# Mutating an antibody Fv against an XRE family transcriptional regulator

The target is a bacterial XRE family transcriptional regulator.

Target sequence: MNSEQRLRIIEEKLGATGMTINVWAKNAELDHRIVEDLIAGKLRGTHGIALNARKKMEEFFGPIFEP

Starting Fv, with each chain numbered sequentially: VH: EVQLVESGGGLVQPGGSLRLSCAASGFTLSLILMHWVRQAPGKGLEWVASILAIGGFISYADSVKGRFTISADTSKNTAYLQMNSLRAEDTAVYYCARADNGKPPGSGFAYWGQGTLVTVSS VL: DIQMTQSPSSLSASVGDRVTITCRASQSISNYLAWYQQKPGKAPKLLIYSASTLQSGVPSRFSGSRSGTDFTLTISSLQPEDFATYYCQQNNDVPYTFGQGTKVEIK

The two are predicted to dock like this:
Amino acid sequence: MNSEQRLRIIEEKLGATGMTINVWAKNAELDHRIVEDLIAGKLRGTHGIALNARKKMEEFFGPIFEP
Amino acid sequence: EVQLVESGGGLVQPGGSLRLSCAASGFTLSLILMHWVRQAPGKGLEWVASILAIGGFISYADSVKGRFTISADTSKNTAYLQMNSLRAEDTAVYYCARADNGKPPGSGFAYWGQGTLVTVSS
Amino acid sequence: DIQMTQSPSSLSASVGDRVTITCRASQSISNYLAWYQQKPGKAPKLLIYSASTLQSGVPSRFSGSRSGTDFTLTISSLQPEDFATYYCQQNNDVPYTFGQGTKVEIK
């Protein structure tokens, strides 16, 4: 899944609920910049804080990242 | 037809408690972000709290954090605002409002109830 | 927290006038800005969302624009029913914040 497809899925889910990604990230207790970098594909999320963010994002948005 | 109807407002003494209800119809309340917004007499609008019941997402304004609790009962399609330790500055009309769905994220509050008045006075 | 500074606080104008109301965000909010109209004793009514998109059923004389963190609501030809107070609101992040309001009085 490329970053454009990932963003489309995220925006559809957020739009259905009325939240922005910033509100979602704050409620998930995640750094907004890490979340944005994961969406854009600038960060892979293979360990540490980024892996935690990646897992929480897939719990809510479904499978949106490469294995 | 989307409708929101607030109830539970009234006169209460400082330090008292009150529970507001927002009965929703025409949509499933638990699937979309619901808000409480208040307006003191002659003043502007102030966001108070939000809930997305699916997923358990809740946020509060700092002015009410620790005193107010937002919740939802999906079987009744109703949101609640439990207000404890009430102060004179909590006097306001309280509106419930709904985000718009099927729109881009951050599309504002498309649906509002009629409001319910809370007066906190000795 | 994101502060929204709205101006003017009030204005008087004649039917047919072009009216402009501005809001400035204290930091970037992208296009996550809404405009509301509120008449006395009524709940706010959404006019504009995403800075410039007209809500369904709102007359086309209302428009919104953005330049960086500065946002503008324009009424191209003021009508008697446009007597109201107008609020901007950022939707970018919690706490959601409103401008202080602009009261529009018809001469």

All structures here, and every gain, loss or lack of change in binding, are computed rather than measured.

## Step 1: light Y32T and light V94W

These mutations reduce predicted binding, so the starting Fv remains the reference, the best design so far. In CDR-L1, the short threonine loses the tyrosine's contact with target T20. In CDR-L3, tryptophan keeps target V23 and the backbone hydrogen bond to K26, but shifts its packing from K26 to N27. Heavy P105 also leaves target E11. Lost packing at T20 is one plausible cost.

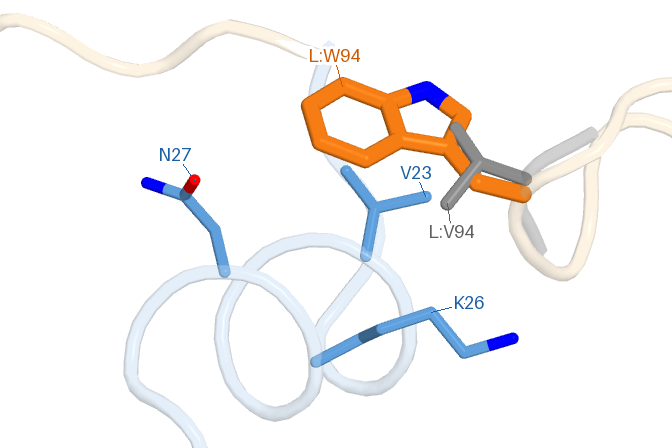
Light V94W beside target V23, K26 and N27, with the old side chain gray, the new one orange and target residues blue. Only one of the repeated predictions is pictured each time, with dashes for its possible hydrogen bonds; the text counts only contacts that most of the models share.

## Step 2: heavy K103G

Predicted binding is improved by heavy K103G alone, and it becomes the reference. Both lysine and glycine at this CDR-H3 position only graze target G15. Elsewhere, heavy L52 gains target F60, and heavy L33 moves from target M19 to G18. The benefit is probably indirect: glycine removes a charge and allows backbone shapes that may seat the loop better.

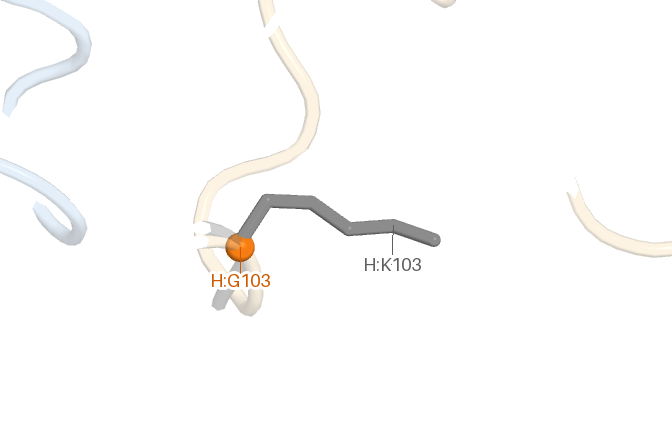
Heavy K103G, with no target residue close enough to be drawn.

## Step 3: heavy L31E and light D93Y

Together these improve predicted binding, and both enter the reference. Heavy 31, in CDR-H1, stays at the fringe of target A16 and T17, where a polar residue may suit solvent exposure. Light Y93 still lies against target N22 but gives up the salt bridge to K26, and light V94 loses its backbone bond to that lysine. Possibly compensating, light N92 adds a hydrogen bond to target T20 and packing against N22. Heavy I32 replaces L33 against target G18.

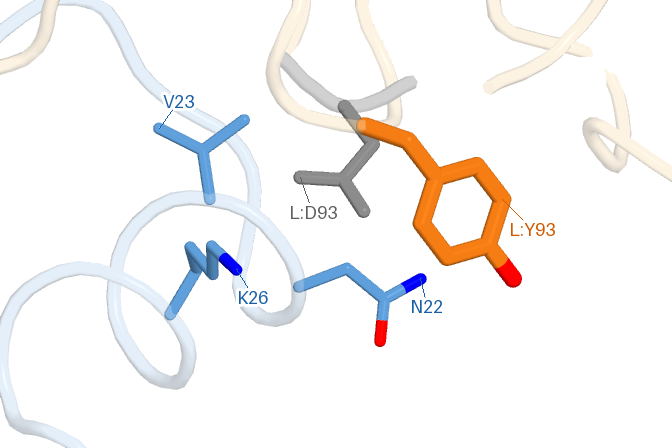
Light D93Y beside target N22, V23 and K26.

## Step 4: heavy F57I and heavy N101M

This pair reduces predicted binding and is dropped. In CDR-H2, isoleucine retains target M19 and N27 but loses the phenylalanine's contact with W24. In CDR-H3, methionine only skims target A16, against which the asparagine rested. Heavy I32 and light N92 also lose packing. The missing aromatic contact is a likely contributor, although the mutations are not separated here.

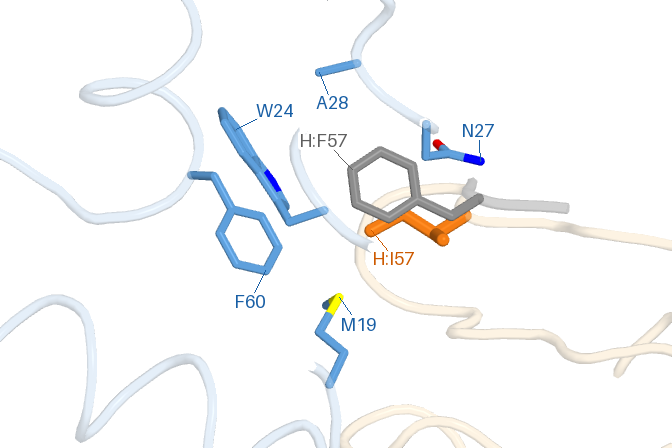
Heavy F57I among target M19, W24, N27, A28 and F60.

## Step 5: light Y32W and light N91D

Predicted binding is reduced, and the reference stands. Tryptophan covers target T20 as tyrosine did, while light 91, in CDR-L3, remains marginal to T20 and V23. Light N92 gains packing against target T20, and heavy F57 loses M19. These small shifts leave the result unclear, though an unpaired charge near the interface could be costly.

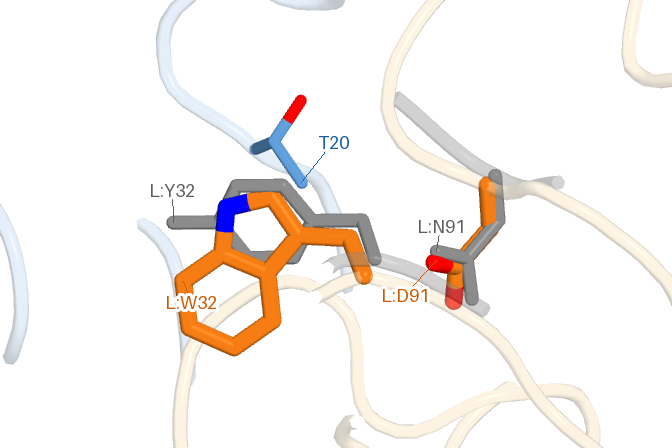
Light Y32W and N91D near target T20.

## Step 6: heavy I32R, heavy S59Q and light Y96K

Here predicted binding is greatly reduced, and none of the three is kept. Arginine in CDR-H1 loses the isoleucine's close fit against target T17 and G18, and lysine in CDR-L3 loses the tyrosine's fit against V23. Heavy N101 leaves target A16. Heavy Q59, in CDR-H2, gains a hydrogen bond to target N27, but that apparently cannot offset replacing two packing residues with flexible, charged ones.

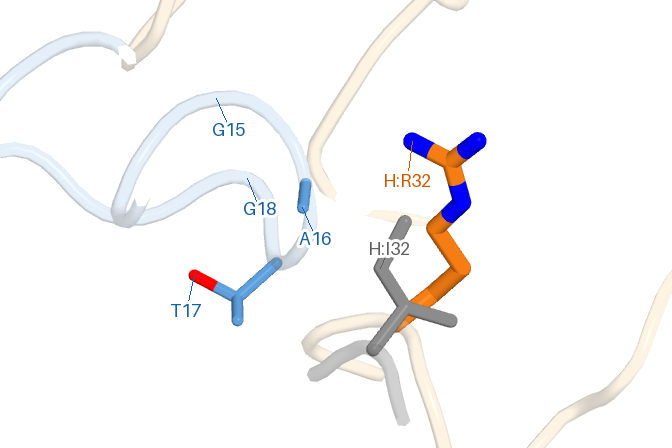
Heavy I32R beside target G15, A16, T17 and G18.

## Step 7: heavy N101G, light Y32F and light Y96L

These three leave predicted binding essentially unchanged and are not carried forward. Phenylalanine keeps target T20, suggesting that this contact does not need the tyrosine hydroxyl. Glycine loosens the contact with target A16, and leucine that with V23. Those losses may be balanced by a new backbone hydrogen bond between heavy G106 and target M19, and by heavy L33 meeting M19 again.

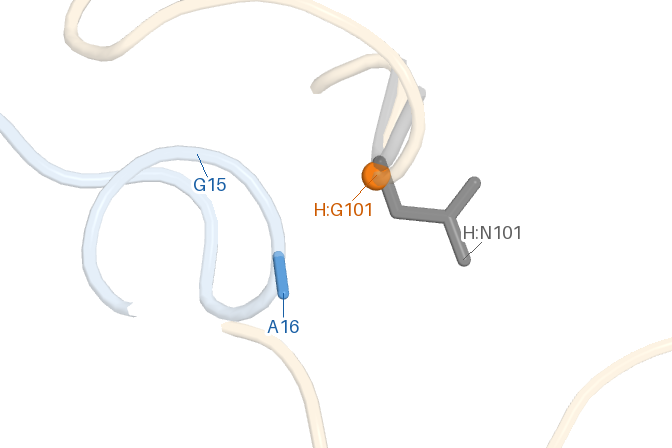
Heavy N101G near target G15 and A16.

## Step 8: heavy L52I, light Y93K and light Y96Q

Predicted binding is sharply reduced, so the reference is retained. The variant cannot be placed reliably on the target, leaving no new contacts to interpret. In the reference, heavy L52 in CDR-H2 meets target T17 and F60, light Y93 meets N22, and light Y96 meets V23. Disturbing all three patches may be too much, and a lysine near target K26 could add repulsion.

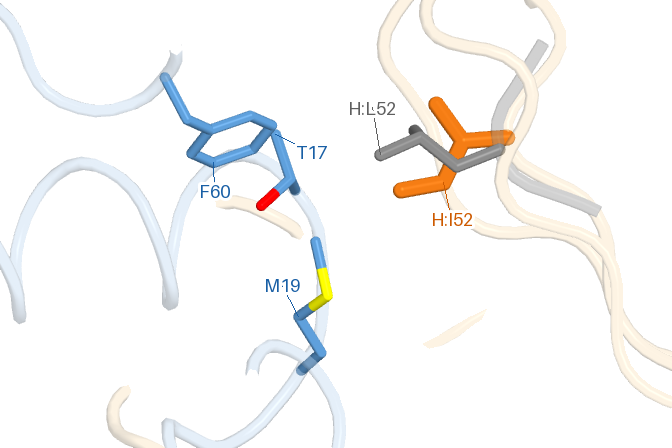
Heavy L52I laid onto the reference's pose, beside target T17, M19 and F60.

## Step 9: heavy L33M, heavy I58V and heavy S59A

The combination reduces predicted binding and is set aside. Methionine in CDR-H1 preserves the backbone hydrogen bond to target T17 and reaches M19, as heavy L52 now does too. Heavy 58 remains peripheral to target N27, while alanine loses the serine's faint contact there. Heavy I32 leaves target G18, and light N92 stops packing against N22. Extra contact with M19 seems insufficient to cover these losses.

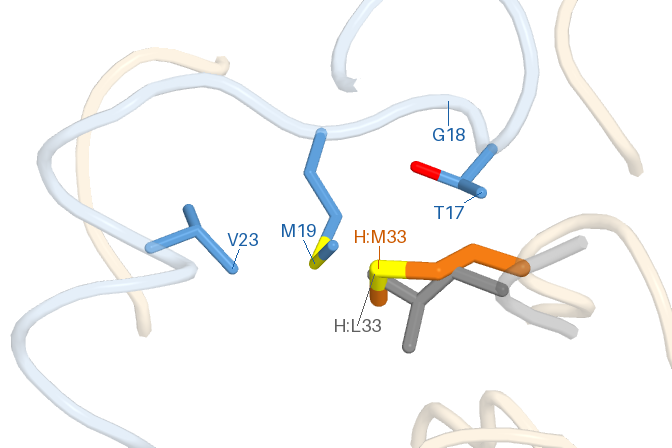
Heavy L33M among target T17, G18, M19 and V23.

## Step 10: heavy G55A, light Y93D and light V94E

With these mutations predicted binding is improved, and all three pass into the reference. Alanine in CDR-H2 reaches target F60, where glycine had no stable contact, and heavy F57 gains target A28. Restoring light D93 recovers the salt bridge to target K26. Light E94 keeps target V23, regains the backbone bond to K26 and adds a hydrogen bond to N27.

A methyl group suits a nonpolar ring, and carboxylates suit a lysine and amide patch, so either chain could supply the gain. It comes despite lost contacts from heavy I32 to target G18 and heavy L52 to T17, and one fewer hydrogen bond from light N92 to T20.

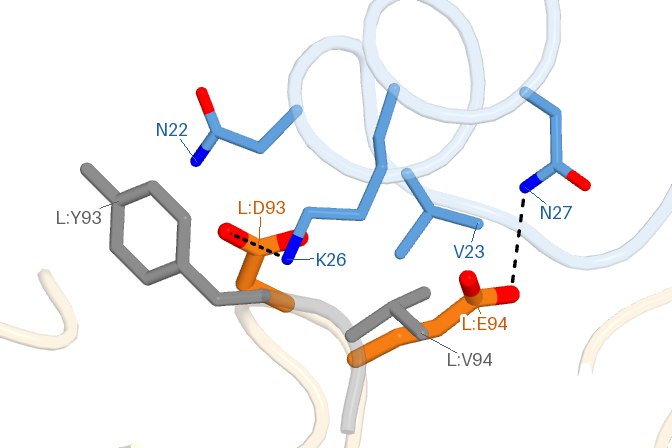
Light V94E and Y93D beside target N22, V23, K26 and N27.

## Step 11: heavy F57E, light Y32H and light N91A

A large reduction in predicted binding follows, and the reference stays. Glutamate retains only target N27, abandoning M19, W24 and A28. Heavy A55 loses target F60, and light E94 loses its bond to N27. Light H32 still meets target T20 and light 91 stays marginal, while heavy L52 and P105 gain some packing. A charge facing the largely nonpolar patch is the likeliest problem.

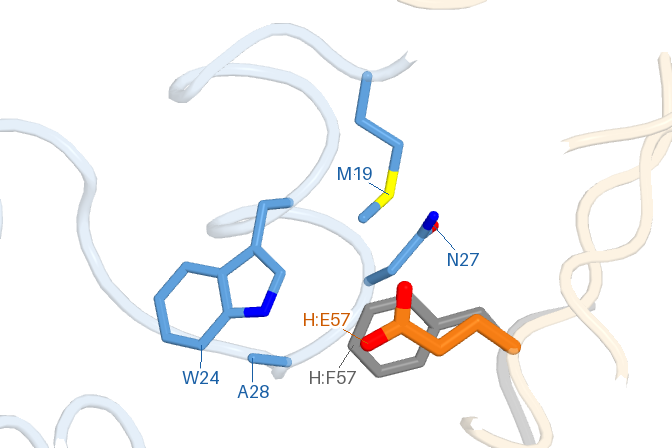
Heavy F57E near target M19, W24, N27 and A28.

## Step 12: heavy P105K and heavy G106W

This CDR-H3 pair reduces predicted binding and is not adopted. Lysine loses the proline's contacts with target E11 and L14, forming no salt bridge to the glutamate. Tryptophan settles against target M19 and T20, which glycine only brushed. The added surface may not repay the loss of proline packing, or of a loop shape that proline and glycine support.

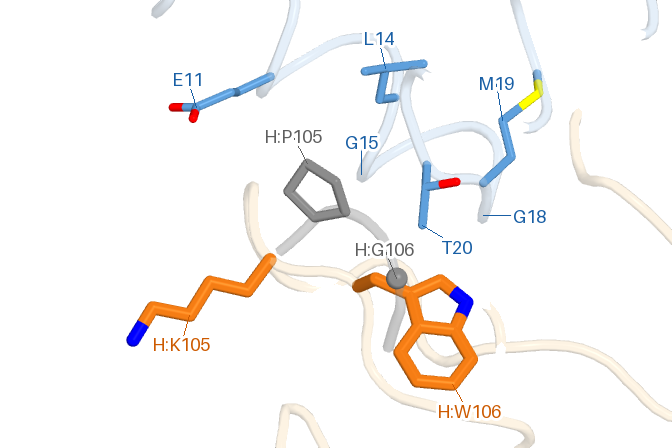
Heavy P105K and G106W beside target E11, L14, G15, G18, M19 and T20.

## Step 13: heavy E31Y and light Y96K

Predicted binding is reduced, leaving the reference in place. Tyrosine at heavy 31 is as peripheral to target A16 and T17 as glutamate was. Lysine at light 96 again loosens the contact with target V23, and light D93 stops packing against N22. Heavy L33 and L52 gain contacts around target M19, but the weakened light-chain patch probably matters more.

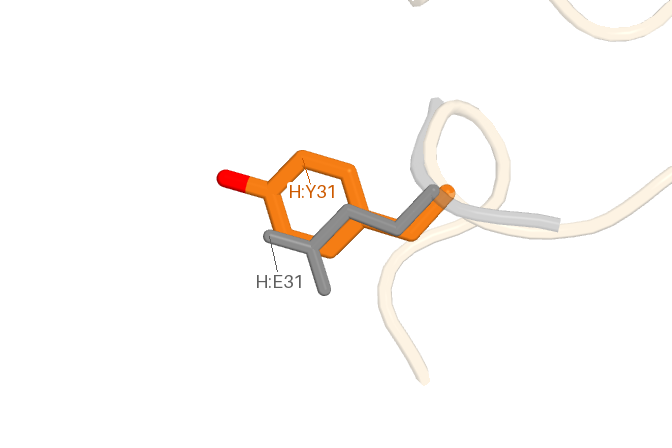
Heavy E31Y, with no target residue near enough to be shown.

## Step 14: heavy F57Y, light Y32R and light E94R

The three mutations reduce predicted binding and are discarded. Heavy Y57 keeps most of the phenylalanine's contacts, trades target A28 for F60 and adds a hydrogen bond to W24. Light R32 still meets target T20. Light R94 hydrogen bonds to the backbone of target K26 but loses V23 and N27. Those losses, with a positive charge now beside K26, may outweigh the added heavy-chain contacts.

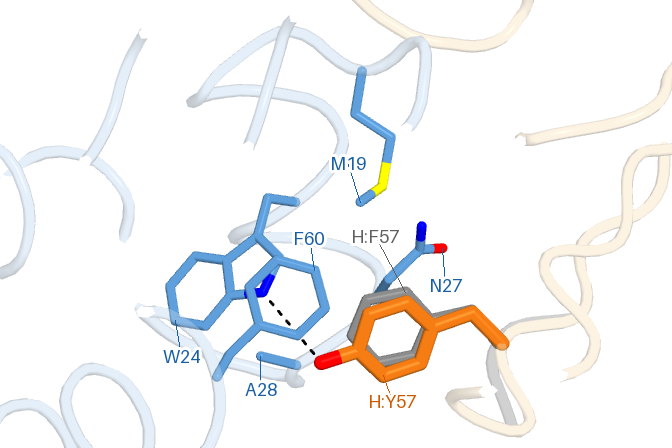
Heavy F57Y among target M19, W24, N27, A28 and F60.

## Step 15: heavy F57I

On its own, heavy F57I reduces predicted binding, so phenylalanine stays. Isoleucine holds target M19 and N27 but loses W24 and A28, while heavy L52 regains T17. This isolates a mutation from step 4 and suggests that hydrophobicity is not enough: the patch appears to need the reach and flat face of a ring.

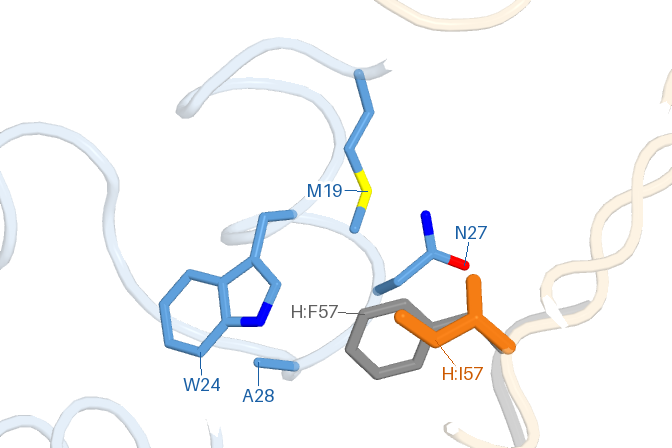
Heavy F57I beside target M19, W24, N27 and A28.

## Step 16: heavy F57W, heavy G106L and light Y96N

Predicted binding is greatly reduced, and the reference is kept. Tryptophan retains every target partner of heavy F57 and adds F60, but heavy A55 loses F60, perhaps through crowding. Heavy L106 only skirts target G18 to T20. Light N96 loses target V23 altogether, and light D93 no longer lies against N22. The light-chain losses offer one explanation, so the outcome cannot be pinned on tryptophan.

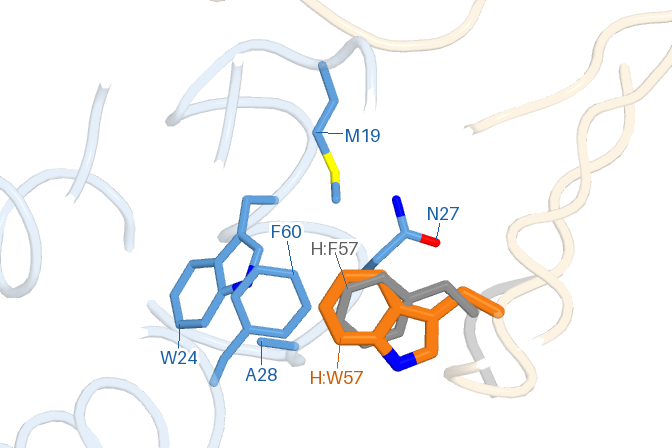
Heavy F57W among target M19, W24, N27, A28 and F60.

## Step 17: heavy N101K and light N91R

These two reduce predicted binding and are not retained. Lysine preserves the contact with target A16, and arginine gains a hydrogen bond to the backbone of target G18. Heavy G102 adds a backbone bond to target G15 and heavy L52 regains T17, while light D93 loses its packing against N22. The contacts do not explain the decline, though partly burying two positive charges might.

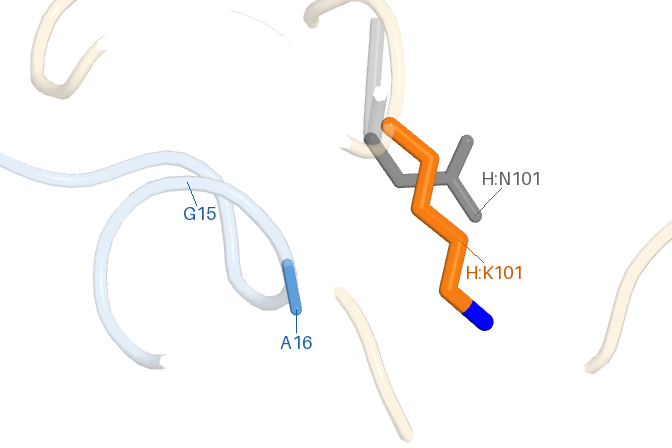
Heavy N101K near target G15 and A16.

## The resulting design

The overall best is the reference from step 10. It carries heavy L31E, G55A and K103G and light V94E, with light 93 back at aspartate. Its modelled interface is confident, and predicted binding is greatly improved over the start.

Final sequence: VH: EVQLVESGGGLVQPGGSLRLSCAASGFTLSEILMHWVRQAPGKGLEWVASILAIAGFISYADSVKGRFTISADTSKNTAYLQMNSLRAEDTAVYYCARADNGGPPGSGFAYWGQGTLVTVSS VL: DIQMTQSPSSLSASVGDRVTITCRASQSISNYLAWYQQKPGKAPKLLIYSASTLQSGVPSRFSGSRSGTDFTLTISSLQPEDFATYYCQQNNDEPYTFGQGTKVEIK

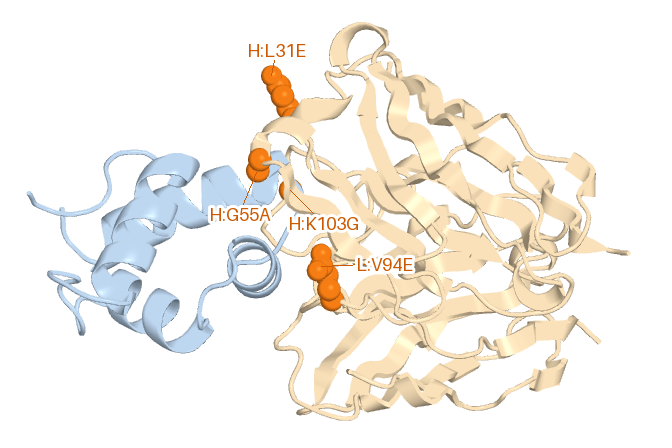
The whole final complex, with the target pale blue, the binder pale orange and side chains that differ from the start as orange spheres.

## What this target wants from a binder

The predictions favor nonpolar packing from CDR-H2: phenylalanine at heavy 57 against target M19, W24, N27 and A28, with heavy L52 and a small alanine at 55 against F60. Heavy S59 adds a hydrogen bond to target N27. At the target's loop and the helix before it, heavy I32 and the backbone of L33 hold T17, heavy N101 meets A16, and the compact heavy P105 covers E11 and L14. Glycine is preferred to lysine at heavy 103.

On the light chain, the predictions favor acidic D93 and E94 facing target K26 and N27, although the salt bridge is not essential. Light N92 supplies hydrogen bonds to target T20 and N22, and aromatic rings at light 32 and 96 cover T20 and V23. Phenylalanine at light 32 and leucine at 96 are tolerated within one neutral combination.

The predictions argue against removing the ring at heavy 57, placing lysine or an amide at light 96, and adding positive charge at the interface, especially near target K26. Bulkier side chains and extra hydrogen bonds do not reliably help. Only heavy K103G and F57I are tested alone, so the other preferences are inferences from combined mutations and modelled contacts.